The target is a bacterial Fe2OG dioxygenase domain-containing protein. The site combines a helix near its N-terminus with neighboring strands and loops, offering a mix of hydrophobic and charged side chains.

Target sequence: MDYQAVMDAIYTRGWVIVDDFLTAAEVDALRACLPDEWRPAGIGRDTLHQDNRDIRRDQIHWLDASLGAPVADYLARMEALRLAANRMLMLGLFDYEAHFARYRSGDFYATHRDAFAGRSNRRLTSVFYLNNDWQPEAGGLLRMYGDDEQFLMDVSPRGGRLVLFLSEEFPHEVLPANQERYSIAGWFRVNGSGNGRLDPPR

The starting binder is a nanobody: QWQLVESGGGLVQAGGSLRLSCTASGFTFSDYGMGWYRQTAGNEREWVAFISIRGSTDYADSVKGRFTISRDNAKNTVYLQMNSLKPEDTAVYYCAAHGGLRGYKAHWGQGTPVTVSS

The two are predicted to dock like this:
């Protein structure tokens, strides 16, 4: 990874897309670690947490190194990224957590932010796509919004692609696809003690 | 006053080329990342290309290999070289200045229209 180019993009516009972050073979190795068991994704935290199929329809499984060497290697790459972001951008990133996400045909995630100022410790979002040979006609785009919730771009969920964006700044949604769509969603977090955090529980 | 002025738009046949320019004033141009965006009639403005303060470039999938963004800090100008133009590239093209970590509200130009005829 060209950390200087990646950090320049985050510094100036708040997001970056890195193609070929992993090879197709490395993506296949991660796909071989996909679990048999999945849980519906939640929204909110504490008293506001709920499963709501009108807001998000994906299923998840939280990552840890015991899922296999490819997952451990992925988490090690995210640790290197955390250290680089702290050194070059002074973001104060404390840790990283991630889950696999499965979107079945027709599943979606309505427009949301990953963090609200003062209510979340999430600072930098990562989305890594596991869909080798994804066809444009399949849909499943990550739709990102910028200033004043204006449309920014659509991002195809192609295998080996990593998307990084500042969690407070960019509303986004996942549009439906006509086939299953896999990703790793993750968050670099700052160390904080804010009340009323709205992040979903693990 | 922040000012961004696009120029170089016009009518071109499919397969042709245009070079857009955007000249900036009223701020320290070299401190800002610069982007090009476009808007077709009845649709939202979409991102096309970006160049960082250090000159790193990035492109939307729809224009990769055809469009090139560049900047000249001495002239306070960002360029978009558009080659192999297609009718679907027809839009009003806007440049934008991105403030980075101090605030992500972009500053926009007035736009320059580009029409690509088949």
């Amino acid at each position: 990874m060209d950390y200087q180019a990646v950090m320049d993009a985050i510094y100036t516009r708040g997001w970056v897309i890195v193609d070929d972050f992993l090879t197709a073979a490395e993506v296949d190795a991660l796909r071989a670690c996909l679990p048999d068991e999945w849980r519906p994704a939640g929204i909110g935290r504490d008293t506001l947490h709920q499963d709501n199929r009108d807001i998000r329809r994906d299923q998840i499984h939280w990552l840890d190194a015991s899922l296999g060497a490819p997952v451990a290697d992925y988490l090690a790459r995210m640790e290197a990224l955390r250290l680089a972001a702290n050194r070059m951008l002074m973001l104060g990133l404390f840790d990283y957590e991630a889950h696999f996400a499965r979107y079945r045909s027709g599943d979606f995630y309505a427009t949301h932010r990953d963090a609200f100022a003062g209510r979340s410790n999430r600072r930098l979002t990562s989305v890594f796509y596991l869909n080798n040979d994804w066809q444009p006609e399949a849909g499943g785009l990550l739709r990102m919004y910028g200033d004043d919730e204006q449309f920014l771009m659509d991002v195809s969920p192609r295998g080996g692609r990593l998307v990084l964006f500042l969690s407070e700044e960019f509303p986004h949604e996942v549009l439906p696809a006509n086939q299953e769509r896999y990703s790793i969603a993750g968050w670099f977090r700052v160390n904080g003690s804010g009340n009323g955090r709205l992040d979903p529980p693990r | 006053q922040w000012q961004l002025v696009e120029s170089g738009g016009g009518l071109v046949q499919a397969g042709g080329s245009l070079r857009l320019s955007c000249t900036a004033s009223g701020f320290t141009f070299s401190d800002y990342g610069m982007g090009w965006y476009r808007q077709t009639a009845g649709n939202e403005r979409e991102w096309v290309a970006f160049i960082s303060i250090r000159g790193s470039t990035d492109y939307a999938d729809s224009v990769k290999g055809r469009f090139t963004i560049s900047r000249d800090n001495a002239k306070n100008t960002v360029y978009l070289q558009m080659n192999s133009l297609k009718p679907e590239d027809t839009a009003v093209y806007y440049c934008a200045a991105h403030g980075g970590l101090r605030g992500y509200k972009a500053h926009w130009g007035q736009g320059t229209p580009v029409t690509v005829s088949s």

All structures and outcomes here are computed predictions, untested by experiment. Numbering runs sequentially along each chain and follows no antibody scheme. The binder's CDR2 lies against the target helix around D8 and R13, CDR3 reaches target Y11, L166 and E169, and the framework meets target W15 and L152. Each design is made from the best so far, called the baseline.

What happens with F50Y and R54K in CDR2, plus G99R and Y104W in CDR3?

Result: Predicted binding is weaker. In the baseline, binder F50 rests against target R13 and binder R54 forms a salt bridge with target D8. The variant has no reliable placement, so the loss cannot be traced to any one mutation.

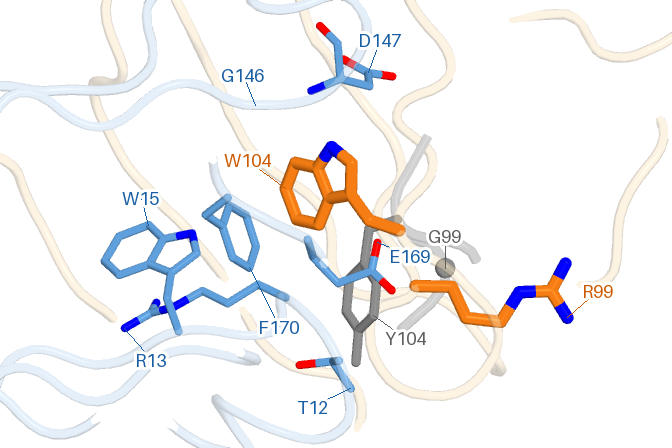
Y104W and G99R near target T12, R13 and E169, with old side chains gray, new ones orange and target residues blue. The close-ups each come from a single predicted structure, whose polar contacts are dashed; only those that persist from model to model count as bonds in the text.

How does the binder fare with S56D in CDR2 and Y104L in CDR3?

Result: Predicted binding is essentially unchanged, and the baseline stays. Binder D56 still touches target A5 but sits near the like charges of D2 and D8. Leucine at 104 keeps none of tyrosine's steady contacts, while binder L101 picks up target L89. These contacts do not readily explain the even outcome.

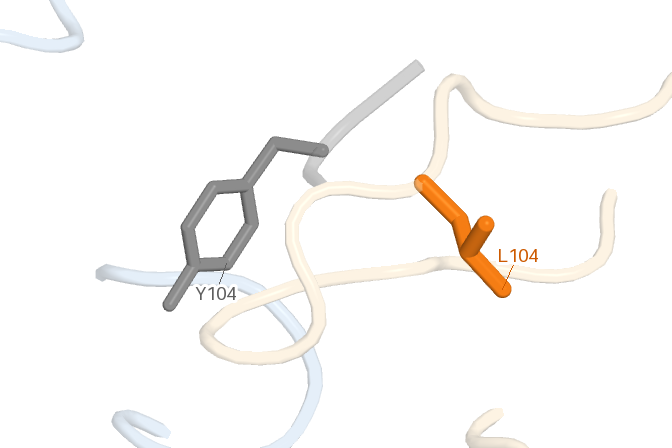
Y104L, with the old binder laid onto the new pose and no target residue close enough to draw.

Suppose S56D comes with D58F in CDR2, and L101F and A106G in CDR3?

Result: This design underperforms in silico. D58F removes the charge that pairs with target R13, and L101F enlarges a side chain nestled against target Y11 and L166. Either could matter, but the new arrangement is too uncertain to tell.

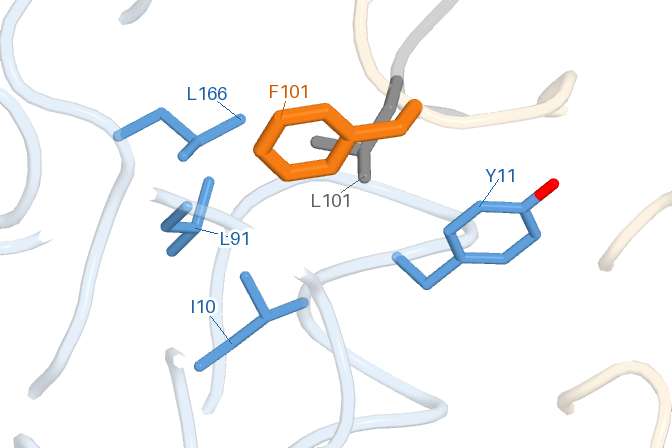
L101F beside target I10, Y11, L91 and L166.

What about pairing S52V in CDR2 with Y104W?

Result: The pair is predicted to improve binding greatly and becomes the baseline. Serine 52 only grazes the helix, whereas valine sits against target D8 and A9. Tryptophan keeps tyrosine's packing on target R13, G14, L166 and E169, trading a hydrogen bond to the I10 backbone for one to E169. Binder H98 loses its packing on R13. Added nonpolar surface plausibly helps, though the two mutations share the credit.

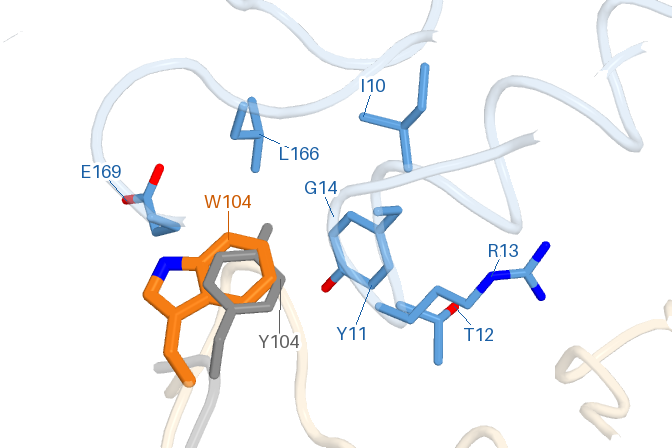
Y104W among target I10, R13, G14, L166 and E169.

Where do V52D and the CDR3 mutations H98F, W104Y and K105Y take us?

Result: They are predicted to destabilize the complex severely, and no dependable structure emerges. Aspartate puts a negative charge where valine meets target D8, which may cause repulsion, and the tryptophan that bonds to target E169 is gone. Binder H98 and K105 have little contact to lose.

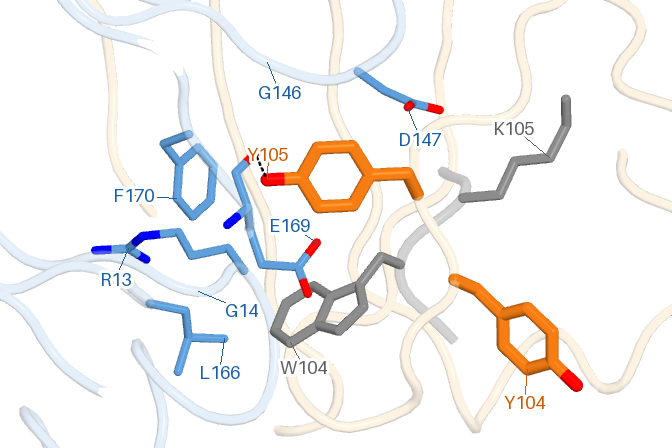
W104Y and K105Y near target R13, D147, L166 and E169.

And if W104Y is accompanied only by A106T, also in CDR3?

Result: Predicted binding is much weaker. Threonine keeps the backbone hydrogen bond to target D147, but tyrosine leaves the patch that tryptophan covers and merely brushes D147. Binder E44 also loses its hydrogen bond to target F151. This points toward position 104, without isolating it.

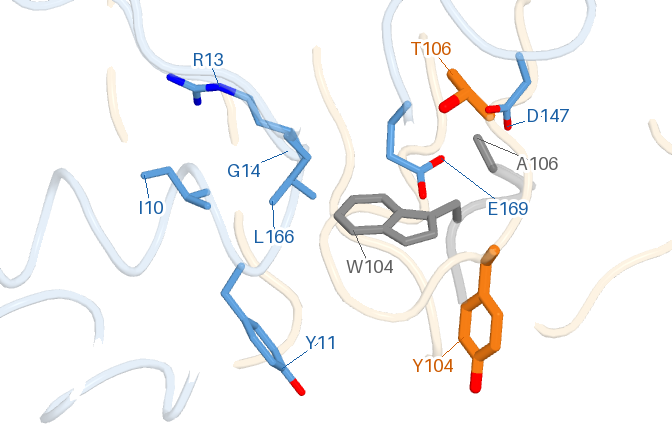
W104Y and A106T with target R13, D147, L166 and E169.

What follows from G33A in CDR1 together with G99Y, R102E and K105T in CDR3?

Result: The set is predicted to impair binding sharply. Binder R102, which hydrogen-bonds to target Y11, has its charge reversed, and two glycines close to target T12 acquire side chains. Crowding or altered loop shape is possible, but there is no trustworthy complex to inspect.

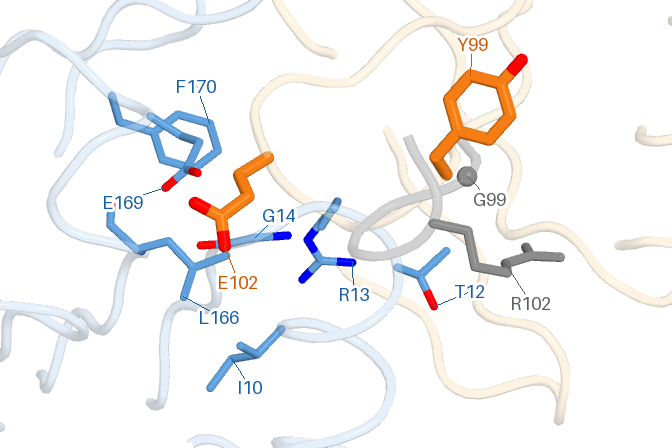
G99Y and R102E, with the variant laid onto the earlier pose, near target T12, R13 and E169.

How do V52H and D58W in CDR2 combine with R102Y and W104N in CDR3?

Result: The design underperforms badly in silico and finds no convincing fit. Small, polar asparagine probably cannot cover the surface that tryptophan does, and D58W gives up the salt bridge to target R13. The individual costs remain unknown.

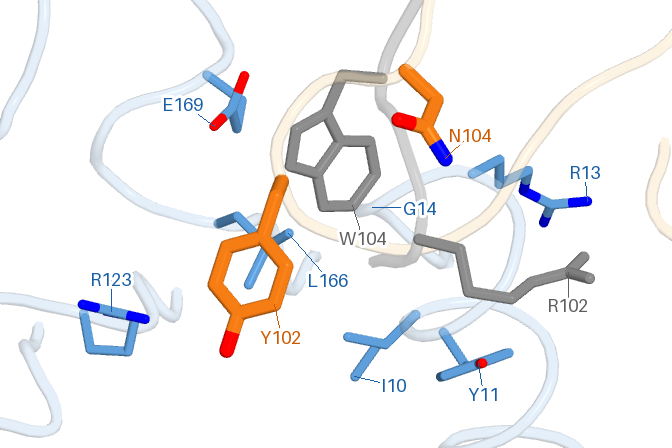
W104N and R102Y near target Y11, R13, L166 and E169.

What is the effect of D58Y in CDR2 with G99A in CDR3?

Result: Together they are predicted to diminish binding greatly. Tyrosine cannot replace aspartate's charge pairing with target R13, and even a methyl group at 99 might disturb the loop beside target Y11 and T12. With the binder's placement unresolved, both explanations are inferences.

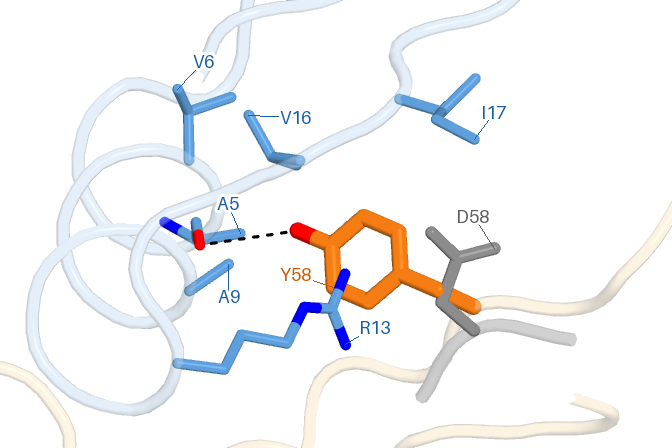
D58Y near target A5, A9, R13 and I17.

Now consider F50W and R54V, both in CDR2: which way does the prediction move?

Result: Predicted binding is far weaker, with no well-defined docking. Binder F50 lies against target T12 and R13, where tryptophan may be too bulky. Valine at 54 also lacks the reach and charge that let arginine pair with target D8.

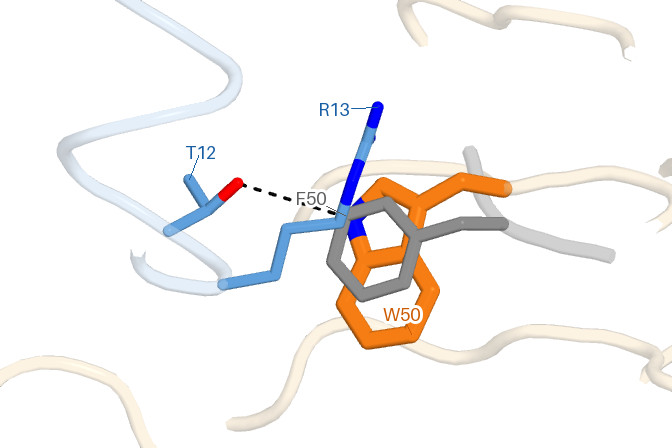
F50W beside target T12 and R13.

What if D58Y is paired with V52N?

Result: The complex is predicted to be strongly destabilized. A polar amide replaces the valine against target D8 and A9, and the salt bridge to target R13 is again removed. Both may loosen the hold on the helix, though the new contacts cannot be established.

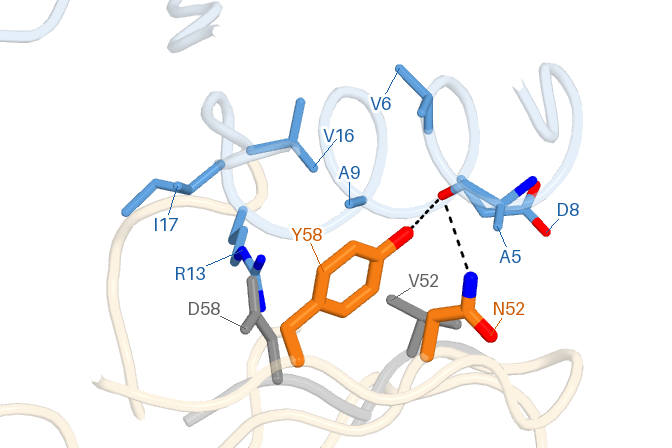
V52N and D58Y near target D8, A9 and R13.

How does the baseline respond to F50P, V52I and S56T in CDR2, with G99S in CDR3?

Result: The variant underperforms by a wide margin in silico and lacks a settled binding mode. Isoleucine and threonine are conservative replacements, whereas proline removes the ring against target T12 and R13 and constrains the backbone. That makes F50P a reasonable but unproven suspect.

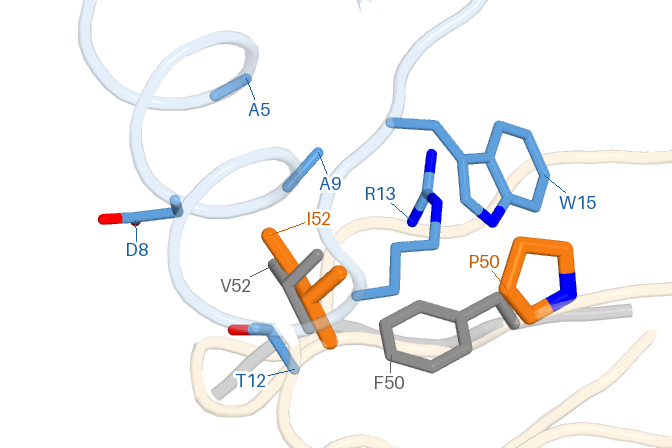
V52I and F50P near target D8, A9, T12 and R13.

What do S56F in CDR2 and A106K in CDR3 do?

Result: They are predicted to impair binding heavily. Binder S56 only skims target A5, and binder A106 bonds to target D147 through its backbone. Larger side chains may fit poorly here, but no credible geometry is available to confirm it.

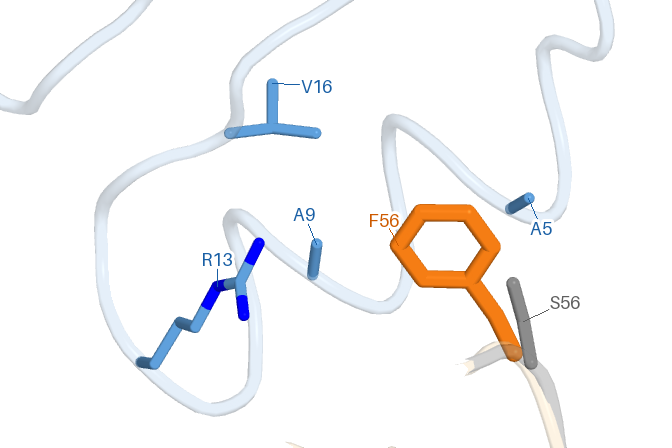
S56F near target A5, A9, R13 and V16.

What comes of V52F and I53Q in CDR2, with R102G and A106T in CDR3?

Result: The combination is predicted to boost binding greatly and becomes the baseline. Phenylalanine keeps valine's contacts with target D8 and A9 and extends to T12, suggesting better coverage of the helix. Binder Q53, like isoleucine, hardly meets T12. G102 gives up arginine's contacts with target Y11, and T106 lacks the backbone bond to target D147.

The binder also shifts: its framework Y37 gains target W15 and M153, its E44 moves from target F151 to L141, and its R54 stops packing against target D8. The gain may owe as much to this repositioning as to any one side chain.

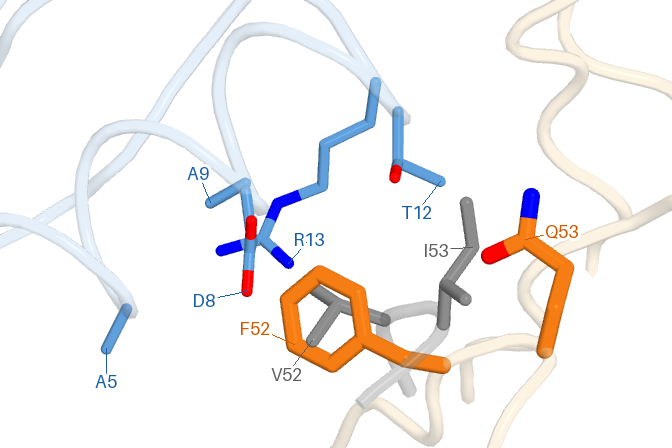
V52F and I53Q beside target D8, A9, T12 and R13.

What happens when adjacent CDR3 glycines change, through G99I and G100D?

Result: Predicted binding is much weaker, and the binder cannot be placed with confidence. Neither glycine makes much contact in the baseline, so lost contacts do not explain this. The loop may need their small size or backbone freedom.

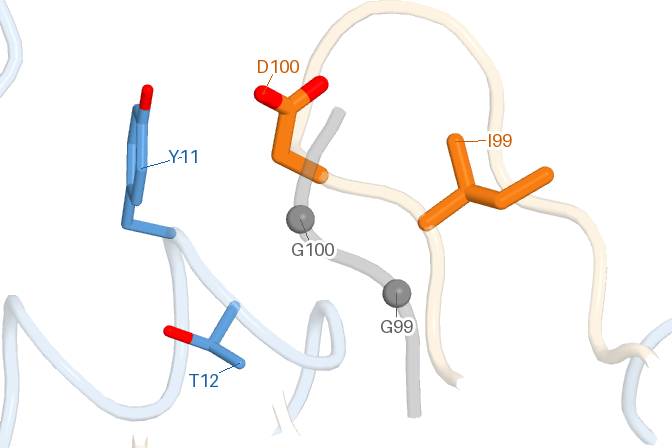
G100D and G99I near target Y11 and T12.

The best design overall carries S52F, I53Q, R102G, Y104W and A106T. It far outperforms the start in silico, with a confidently modelled interface.

Its sequence: QWQLVESGGGLVQAGGSLRLSCTASGFTFSDYGMGWYRQTAGNEREWVAFIFQRGSTDYADSVKGRFTISRDNAKNTVYLQMNSLKPEDTAVYYCAAHGGLGGWKTHWGQGTPVTVSS

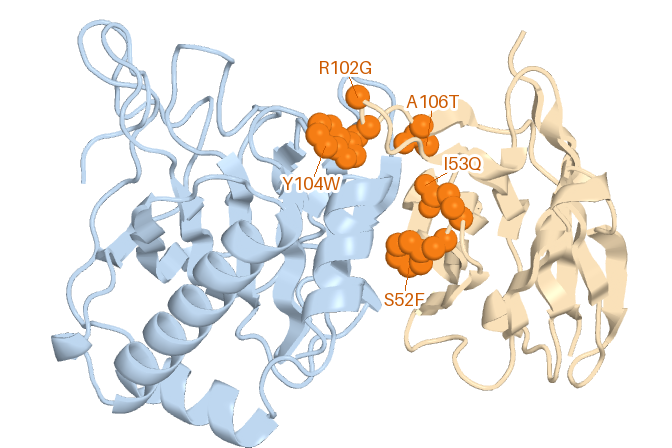
The final complex, with the target pale blue, the binder pale orange and side chains that differ from the start as orange spheres.

What, then, does this target want from a binder? The predictions favor aromatic coverage of the helix and its surroundings: binder F50 on target T12 and R13, F52 on D8, A9 and T12, and W104 across R13, G14, L166 and E169, with hydrogen bonds to the I10 and Y11 backbone. The framework matters in the model too. Binder Y37, W47 and W108 together cover target W15, L152 and M153, binder R45 hydrogen-bonds to target F151 and D154, and binder D61 pairs with target R158.

The predictions disfavor designs that put polar residues at binder position 52, replace F50 or G99, or exchange D58 for an aromatic residue. Each of those mutations comes in the company of others, so they are cautions about combinations, with the individual effects still untested.